# A nanobody against an importin subunit alpha-like protein

The surface this nanobody (VHH) covers is mostly helical, with a short stretch of loop at one edge, and mixes hydrophobic side chains with polar and charged ones. It belongs to an importin subunit alpha-like protein from Oleeae. All structures and effects on binding described here came from a structure prediction model, not from laboratory tests.

Target sequence: MLYLGGRFLVHEGCIKPLCDLLVSPNKVEIIKCCLAGVENILEVGEAEKNQDIAEDVNVFAQMIGDAGGLQKIKNLQTHDDGNILEKAVKMLETYWQEEDDEQQLSTI

Starting nanobody: QVQLQESGGGLVQPGGSLRLSCAASGDISSILAMGWYRQSPGKQRELVATITRRGFTNHVYSVKGRFTISRENAKNAWYLQMNSLKPEDTGVYYCHALLRDGQRSWGQGTQVTVSS

Folding the sequences together gives this model.
Amino acid sequence: MLYLGGRFLVHEGCIKPLCDLLVSPNKVEIIKCCLAGVENILEVGEAEKNQDIAEDVNVFAQMIGDAGGLQKIKNLQTHDDGNILEKAVKMLETYWQEEDDEQQLSTI
Amino acid sequence: QVQLQESGGGLVQPGGSLRLSCAASGDISSILAMGWYRQSPGKQRELVATITRRGFTNHVYSVKGRFTISRENAKNAWYLQMNSLKPEDTGVYYCHALLRDGQRSWGQGTQVTVSS
Repeated sequence: MLYLGGRFLVHEGCIKPLCDLLVSPNKVEIIKCCLAGVENILEVGEAEKNQDIAEDVNVFAQMIGDAGGLQKIKNLQTHDDGNILEKAVKMLETYWQEEDDEQQLSTI
Repeated sequence: QVQLQESGGGLVQPGGSLRLSCAASGDISSILAMGWYRQSPGKQRELVATITRRGFTNHVYSVKGRFTISRENAKNAWYLQMNSLKPEDTGVYYCHALLRDGQRSWGQGTQVTVSS
């Protein structure tokens, strides 16, 4: 499926099935395919946000988070496949914020 | 473009603790994520934990609850707190940087030995 600069037809019902497949027990190729699908959805949401100056959120990133996809992408940060790990890190850094970096420091 | 130096390894008894440090120099702003890897004798290097620039962390199952990766922004330093150490944790621990352009940078490693 090719999606370039136009609106990809995204149904809310496709988000959760894609997110549910982003788990370590699945085959690498399944995880890569589903990450690509989630990334395409995120790109559509980002393009729509950027075309509307008044809109300040990527609504699909929010829907993916609500579907449990954010937590699953976080879990992929330690995947054995380096390409999956790299894509997970890049998606987290592009589409979601962690507000308090100081809470990640251990002073214990 | 990024140089990494580990420190804090050593010999410790089972159940003990160590804190590894990784100091980064060079193009720090290019670092997208930092990780700790380890290599046991005769085995391949394996990932232990990651932390992204924005602070998203994850740990592999074998160290969850025992190891904690963290970052100190003011010092451009990253840490791995290792508690409840087991002989299986013995190995060389490497600091690793994933850069924005996909390049990877490695430290030279620090030895951790868990033995009675």

Numbering runs sequentially along each chain rather than following an antibody scheme.

## R53A

The binder's CDR2 residue Arg53 only grazed the target's Glu93 and Asp101. With alanine in its place, computed binding held steady, and the edit was not kept. Ala53 still brushed Glu93, and the long, charged side chain appeared dispensable.

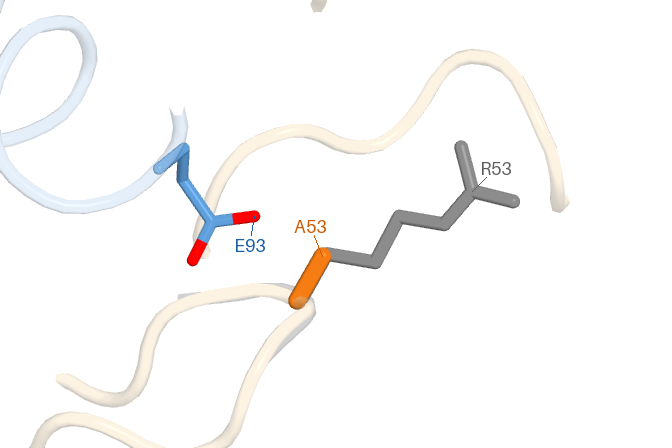
R53A near target Glu93, with the old side chain gray, the new one orange and target residues blue. In every panel, a dashed line is a polar contact in that particular model; the text goes by what most predictions agree on, which may be fewer bonds.

## R53A and R54H

This variant paired R53A with an edit of neighboring Arg54, which packed against and hydrogen-bonded to target Glu93. Computed binding went up, making this the best design so far. His54 kept a backbone bond to Glu93, packed on the target's Glu93 and Gln97, and bonded to the backbone of its Trp96. Binder Thr50 also gained a bond to the backbone of target Gln77. Since R53A alone was neutral, histidine probably helped in this setting.

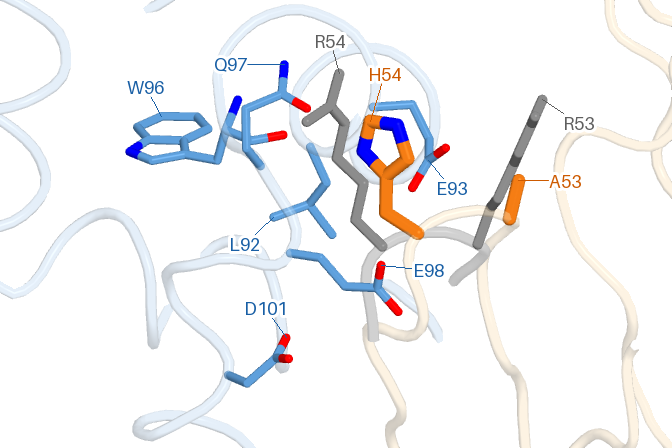
R54H and R53A near target Glu93, Trp96 and Gln97.

## A53H

Binder Ala53, in faint contact with target Glu93, became histidine. Computed binding went down. His53 hydrogen-bonded to Glu93, but binder Thr50 lost its bond to the target's Gln77 backbone, so one contact may have come at another's expense.

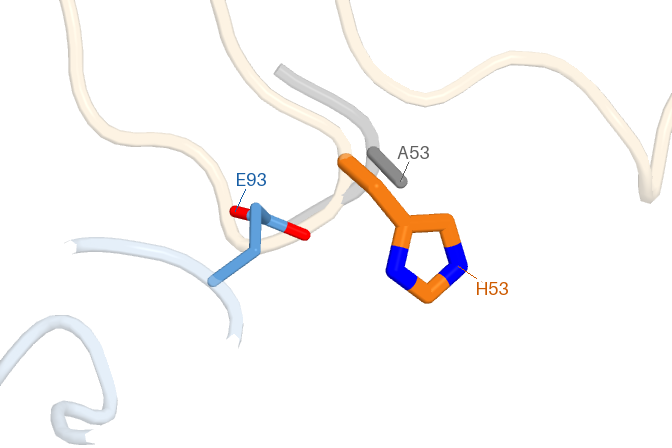
A53H beside target Glu93.

## L32N

In CDR1, Leu32 lay against the target's Val89, Lys90 and Glu93. Asparagine sent computed binding sharply down, leaving no reliable pose. A polar amide was probably a poor partner for valine and the hydrocarbon stems of the charged residues.

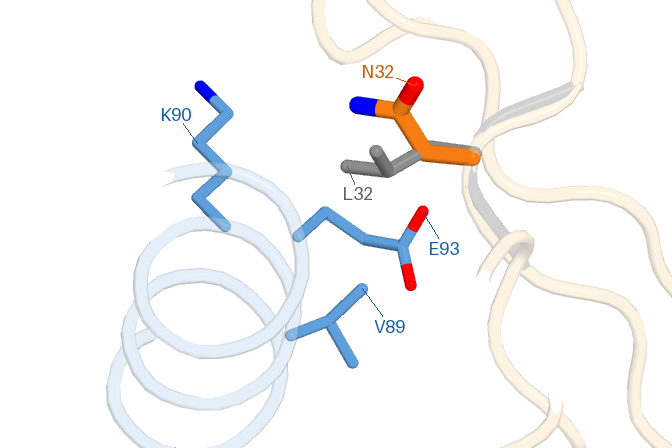
L32N, overlaid on the earlier pose, with target Val89, Lys90 and Glu93.

## T50Q

Thr50 of CDR2 packed on target Gln77 and bonded to its backbone. With glutamine there, computed binding fell steeply, and the model could not place the binder with confidence. The longer side chain may not have fitted.

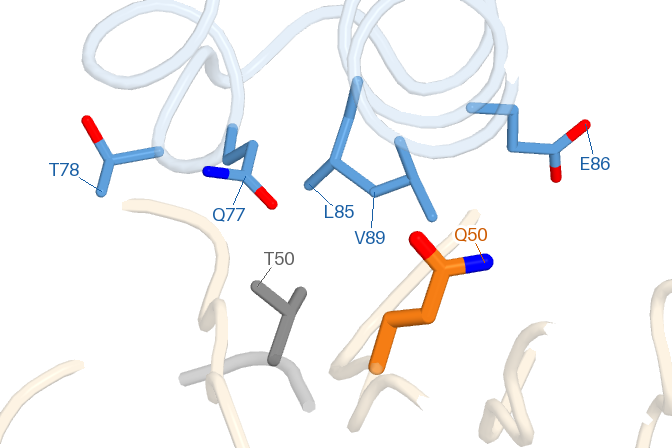
T50Q near target Gln77, Thr78 and Leu85.

## A33I and G102E

Ala33 in CDR1 rested on target Val89, while Gly102 in CDR3 skimmed target Glu86. Together, the edits drove computed binding far down, with no dependable pose. Isoleucine could have crowded Val89, or glutamate could have repelled Glu86; neither was tested alone.

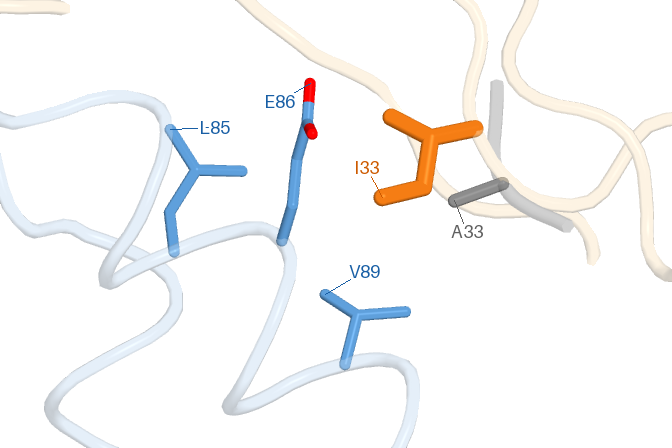
A33I with target Leu85, Glu86 and Val89.

## T52R and R100Q

CDR2's Thr52 packed on the target's Val89 and Glu93 and bonded to the latter, whereas CDR3's Arg100 hardly reached target Lys90. Computed binding dropped heavily, and no convincing pose emerged. Arginine may have been too bulky at position 52, though R100Q could have contributed.

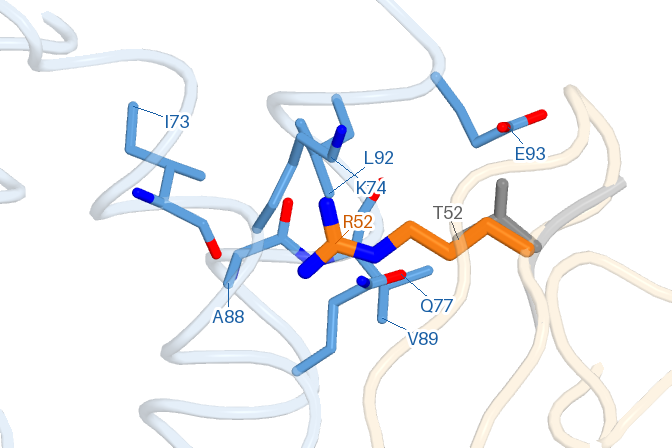
T52R, overlaid on the earlier pose, near target Val89, Leu92 and Glu93.

## T57S

The backbone of CDR2's Thr57 hydrogen-bonded to target Gln77. Serine raised computed binding, and this variant became the best design so far. Ser57 barely met Gln77, which instead gained bonds from the binder's Thr50 and Phe56 backbone. Removing a methyl group perhaps let the loop settle differently.

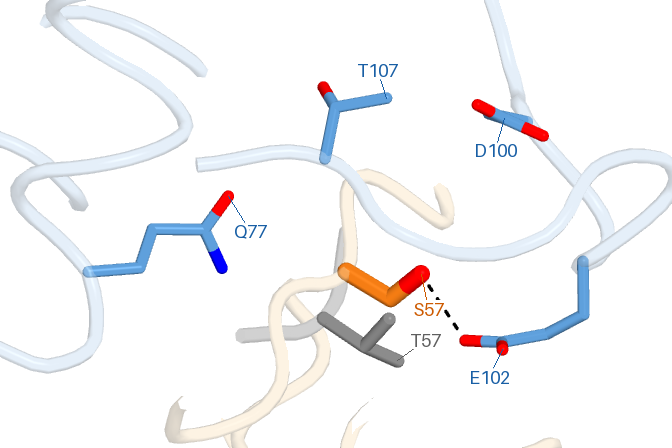
T57S beside target Gln77.

## R100D

Binder Arg100, now lightly touching the target's Lys90 and Glu93, was replaced by aspartate. Down went computed binding. The pose shifted, with Asp100 only grazing Lys90 and binder Leu98 packing on target Val89. A negative charge may have been unwelcome near the target's glutamates.

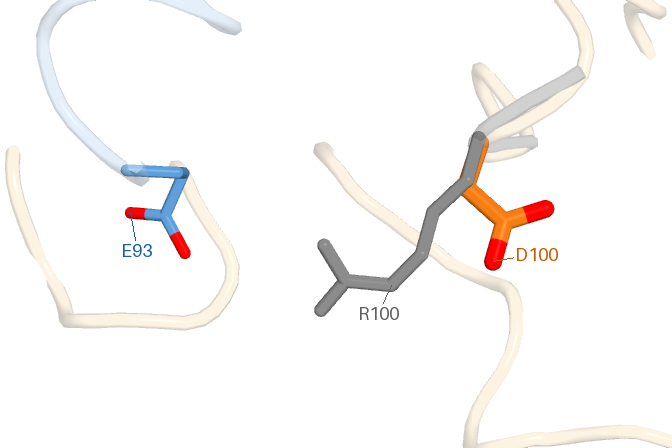
R100D near target Glu93.

## F56V

Phe56 in CDR2 nestled among the target's Lys74, Leu92, Trp96 and Glu98. Changing it to valine lowered computed binding. Val56 still packed on Lys74 and Leu92 but no longer on the other two, and binder His54 lost its bond to Trp96. New bonds to target Glu93 apparently could not make up for the missing ring.

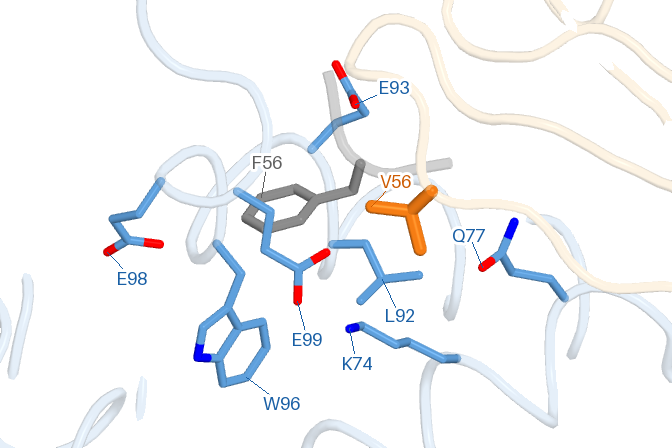
F56V among target Lys74, Leu92, Trp96 and Glu98.

## T52Y

Binder Thr52, which sat against the target's Val89 and Glu93, became tyrosine. Computed binding plunged, and the pose became uncertain. Tyrosine retains a hydroxyl but carries it on a large ring, so, as with arginine, lack of room was the likely problem.

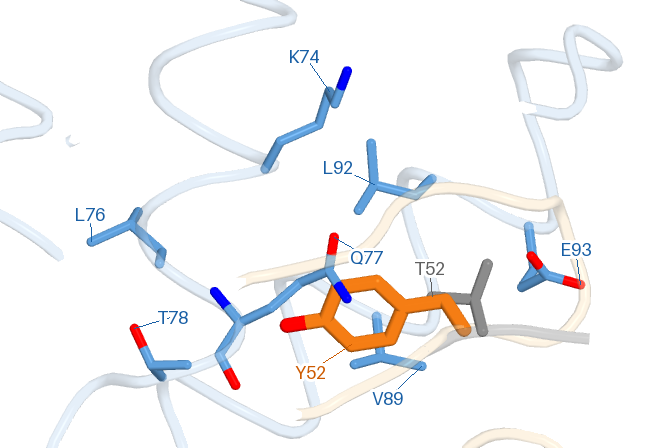
T52Y, overlaid on the earlier pose, near target Gln77, Val89 and Glu93.

## M34I and H54R

CDR1's Met34 had no lasting target contact, while binder His54 engaged target Glu93 and the Trp96 backbone. The pair of edits left computed binding essentially unchanged and was not adopted. Ile34 made no steady contact, and Arg54 held Glu93 without the Trp96 bond. The bonding to target Gln77 also moved from the binder's Thr50 side chain and Phe56 backbone to its Ser57 backbone. Neither histidine nor one exact bonding pattern seemed essential here.

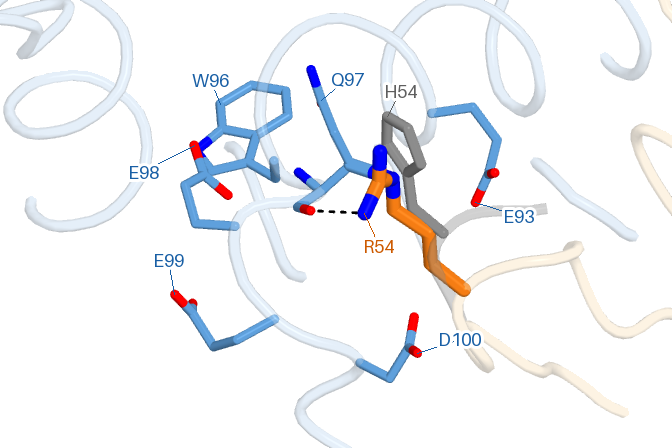
H54R near target Glu93, Trp96 and Gln97.

## G102S

Binder Gly102, at the fringe of target Glu86, became serine. Computed binding rose, giving a new best design so far. Ser102 hydrogen-bonded to the target's Glu86 and Lys90. A hydroxyl can both donate and accept hydrogen bonds, which probably suited this oppositely charged pair.

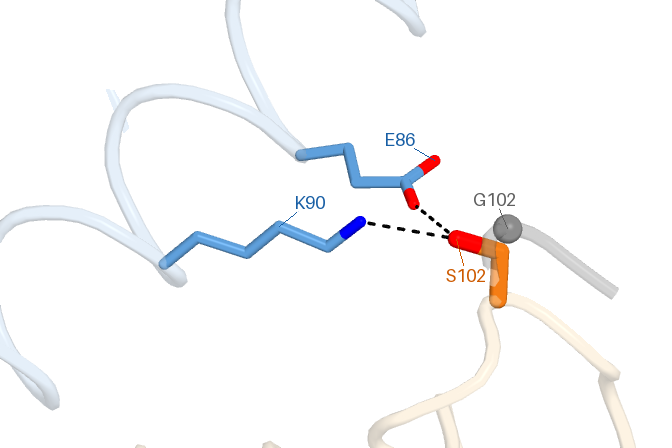
G102S with target Glu86 and Lys90.

## L32W and F56W

Binder Leu32 covered the target's Val89, Lys90 and Glu93, and binder Phe56 packed on its Lys74, Leu92, Trp96, Gln97 and Glu98. With tryptophan at both positions, computed binding declined. Trp32 kept the same partners, while Trp56 traded Lys74 and Gln97 for target Leu70 and a bond to the Trp96 backbone. The binder's His54 lost its bond to Trp96, and its Ser102 lost that to Lys90. Either larger ring may have disturbed the fit.

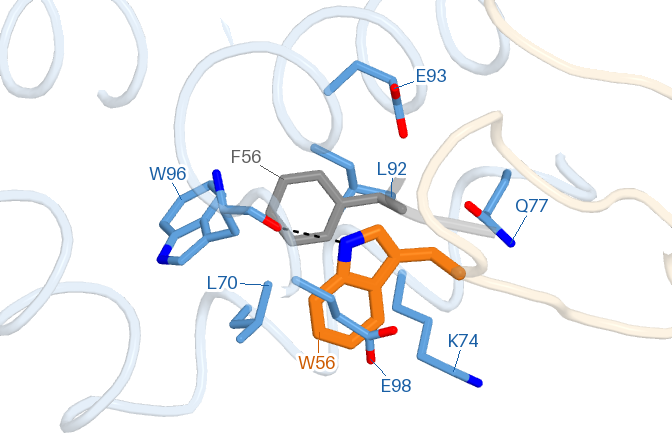
F56W among target Leu70, Lys74, Leu92 and Trp96.

## I28V and Q103S

Neither Ile28 in CDR1 nor Gln103 in CDR3 touched the target consistently. Computed binding stayed level, and the edits were set aside. The smaller replacements also made no steady contact, which probably explains the indifference.

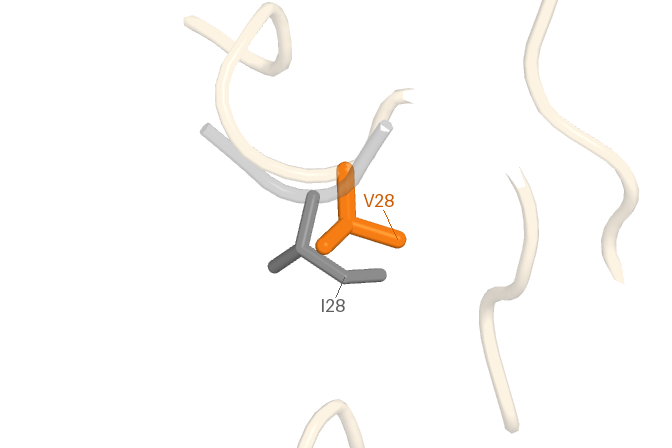
I28V, with no target residue close enough to draw.

## S29L

CDR1's Ser29 had no regular partner on the target. Leucine made no appreciable difference to computed binding and was not retained. It found no partner either, so its added hydrophobic surface presumably went unused.

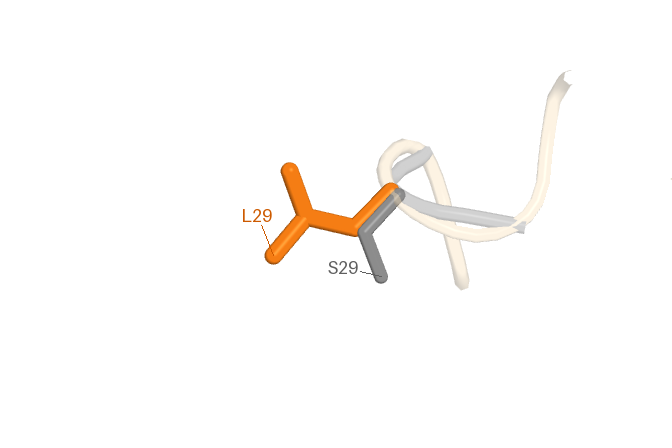
S29L, with the old binder overlaid on the new pose and no target residue close enough to draw.

## F56A and S57R

Binder Phe56 packed on the target's Lys74, Leu92 and the loop around Trp96, while binder Ser57 brushed target Gln77. This combination took computed binding a long way down. The pose shifted, Ala56 barely reached the target's Lys74, Gln77 and Leu92, and Arg57 only grazed its Gln77 and Gln104. Losing the ring was a plausible cause, given F56V, but arginine's share was not isolated.

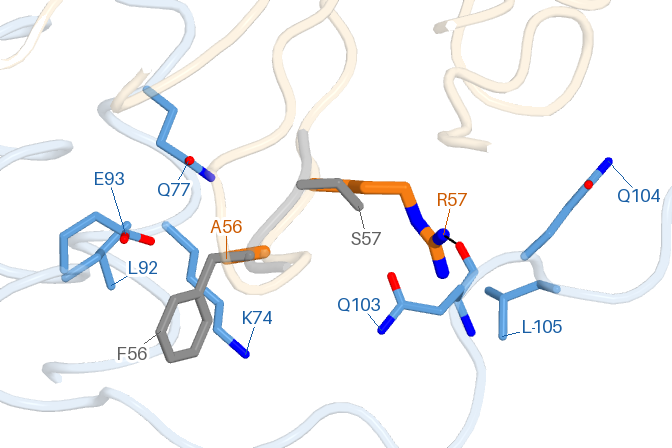
F56A and S57R near target Lys74, Gln77, Leu92 and Gln104.

## The final design

The best design overall carried R53A, R54H, T57S and G102S. Its computed binding was far above that of the starting nanobody, although the predicted interface was only moderately confident.

Final nanobody: QVQLQESGGGLVQPGGSLRLSCAASGDISSILAMGWYRQSPGKQRELVATITAHGFSNHVYSVKGRFTISRENAKNAWYLQMNSLKPEDTGVYYCHALLRDSQRSWGQGTQVTVSS

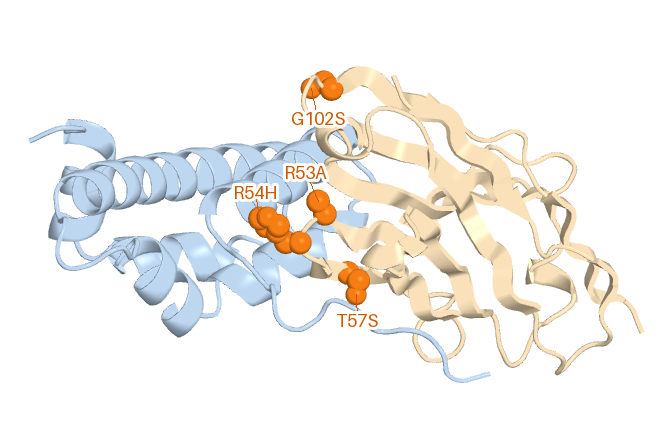
The final complex, with the target pale blue, the binder pale orange and the side chains that differ from the start as orange spheres.

## What this target wants from a binder

The predictions favored hydrophobic cover for target Val89, supplied by binder Leu32 and Ala33, and a phenyl ring at binder position 56, against the target's Lys74, Leu92 and Trp96. They also favored compact polar residues: binder Thr50 at target Gln77, Thr52 at target Glu93, and Ser102 between the target's Glu86 and Lys90. Serine was preferred to threonine at binder position 57, and alanine with histidine worked at 53 and 54, though arginine appeared tolerable at either. The binder's Leu47, Asn58 and Val60, around target Thr78, and its Leu98, on target Glu86, completed the interface but were never varied.

The predictions argued against a polar amide at binder position 32, larger side chains at 50 or 52, histidine at 53, a small residue at 56 and aspartate at 100. Edits away from the interface offered no computed gain, and a new hydrogen bond was no guarantee of one when existing contacts were lost.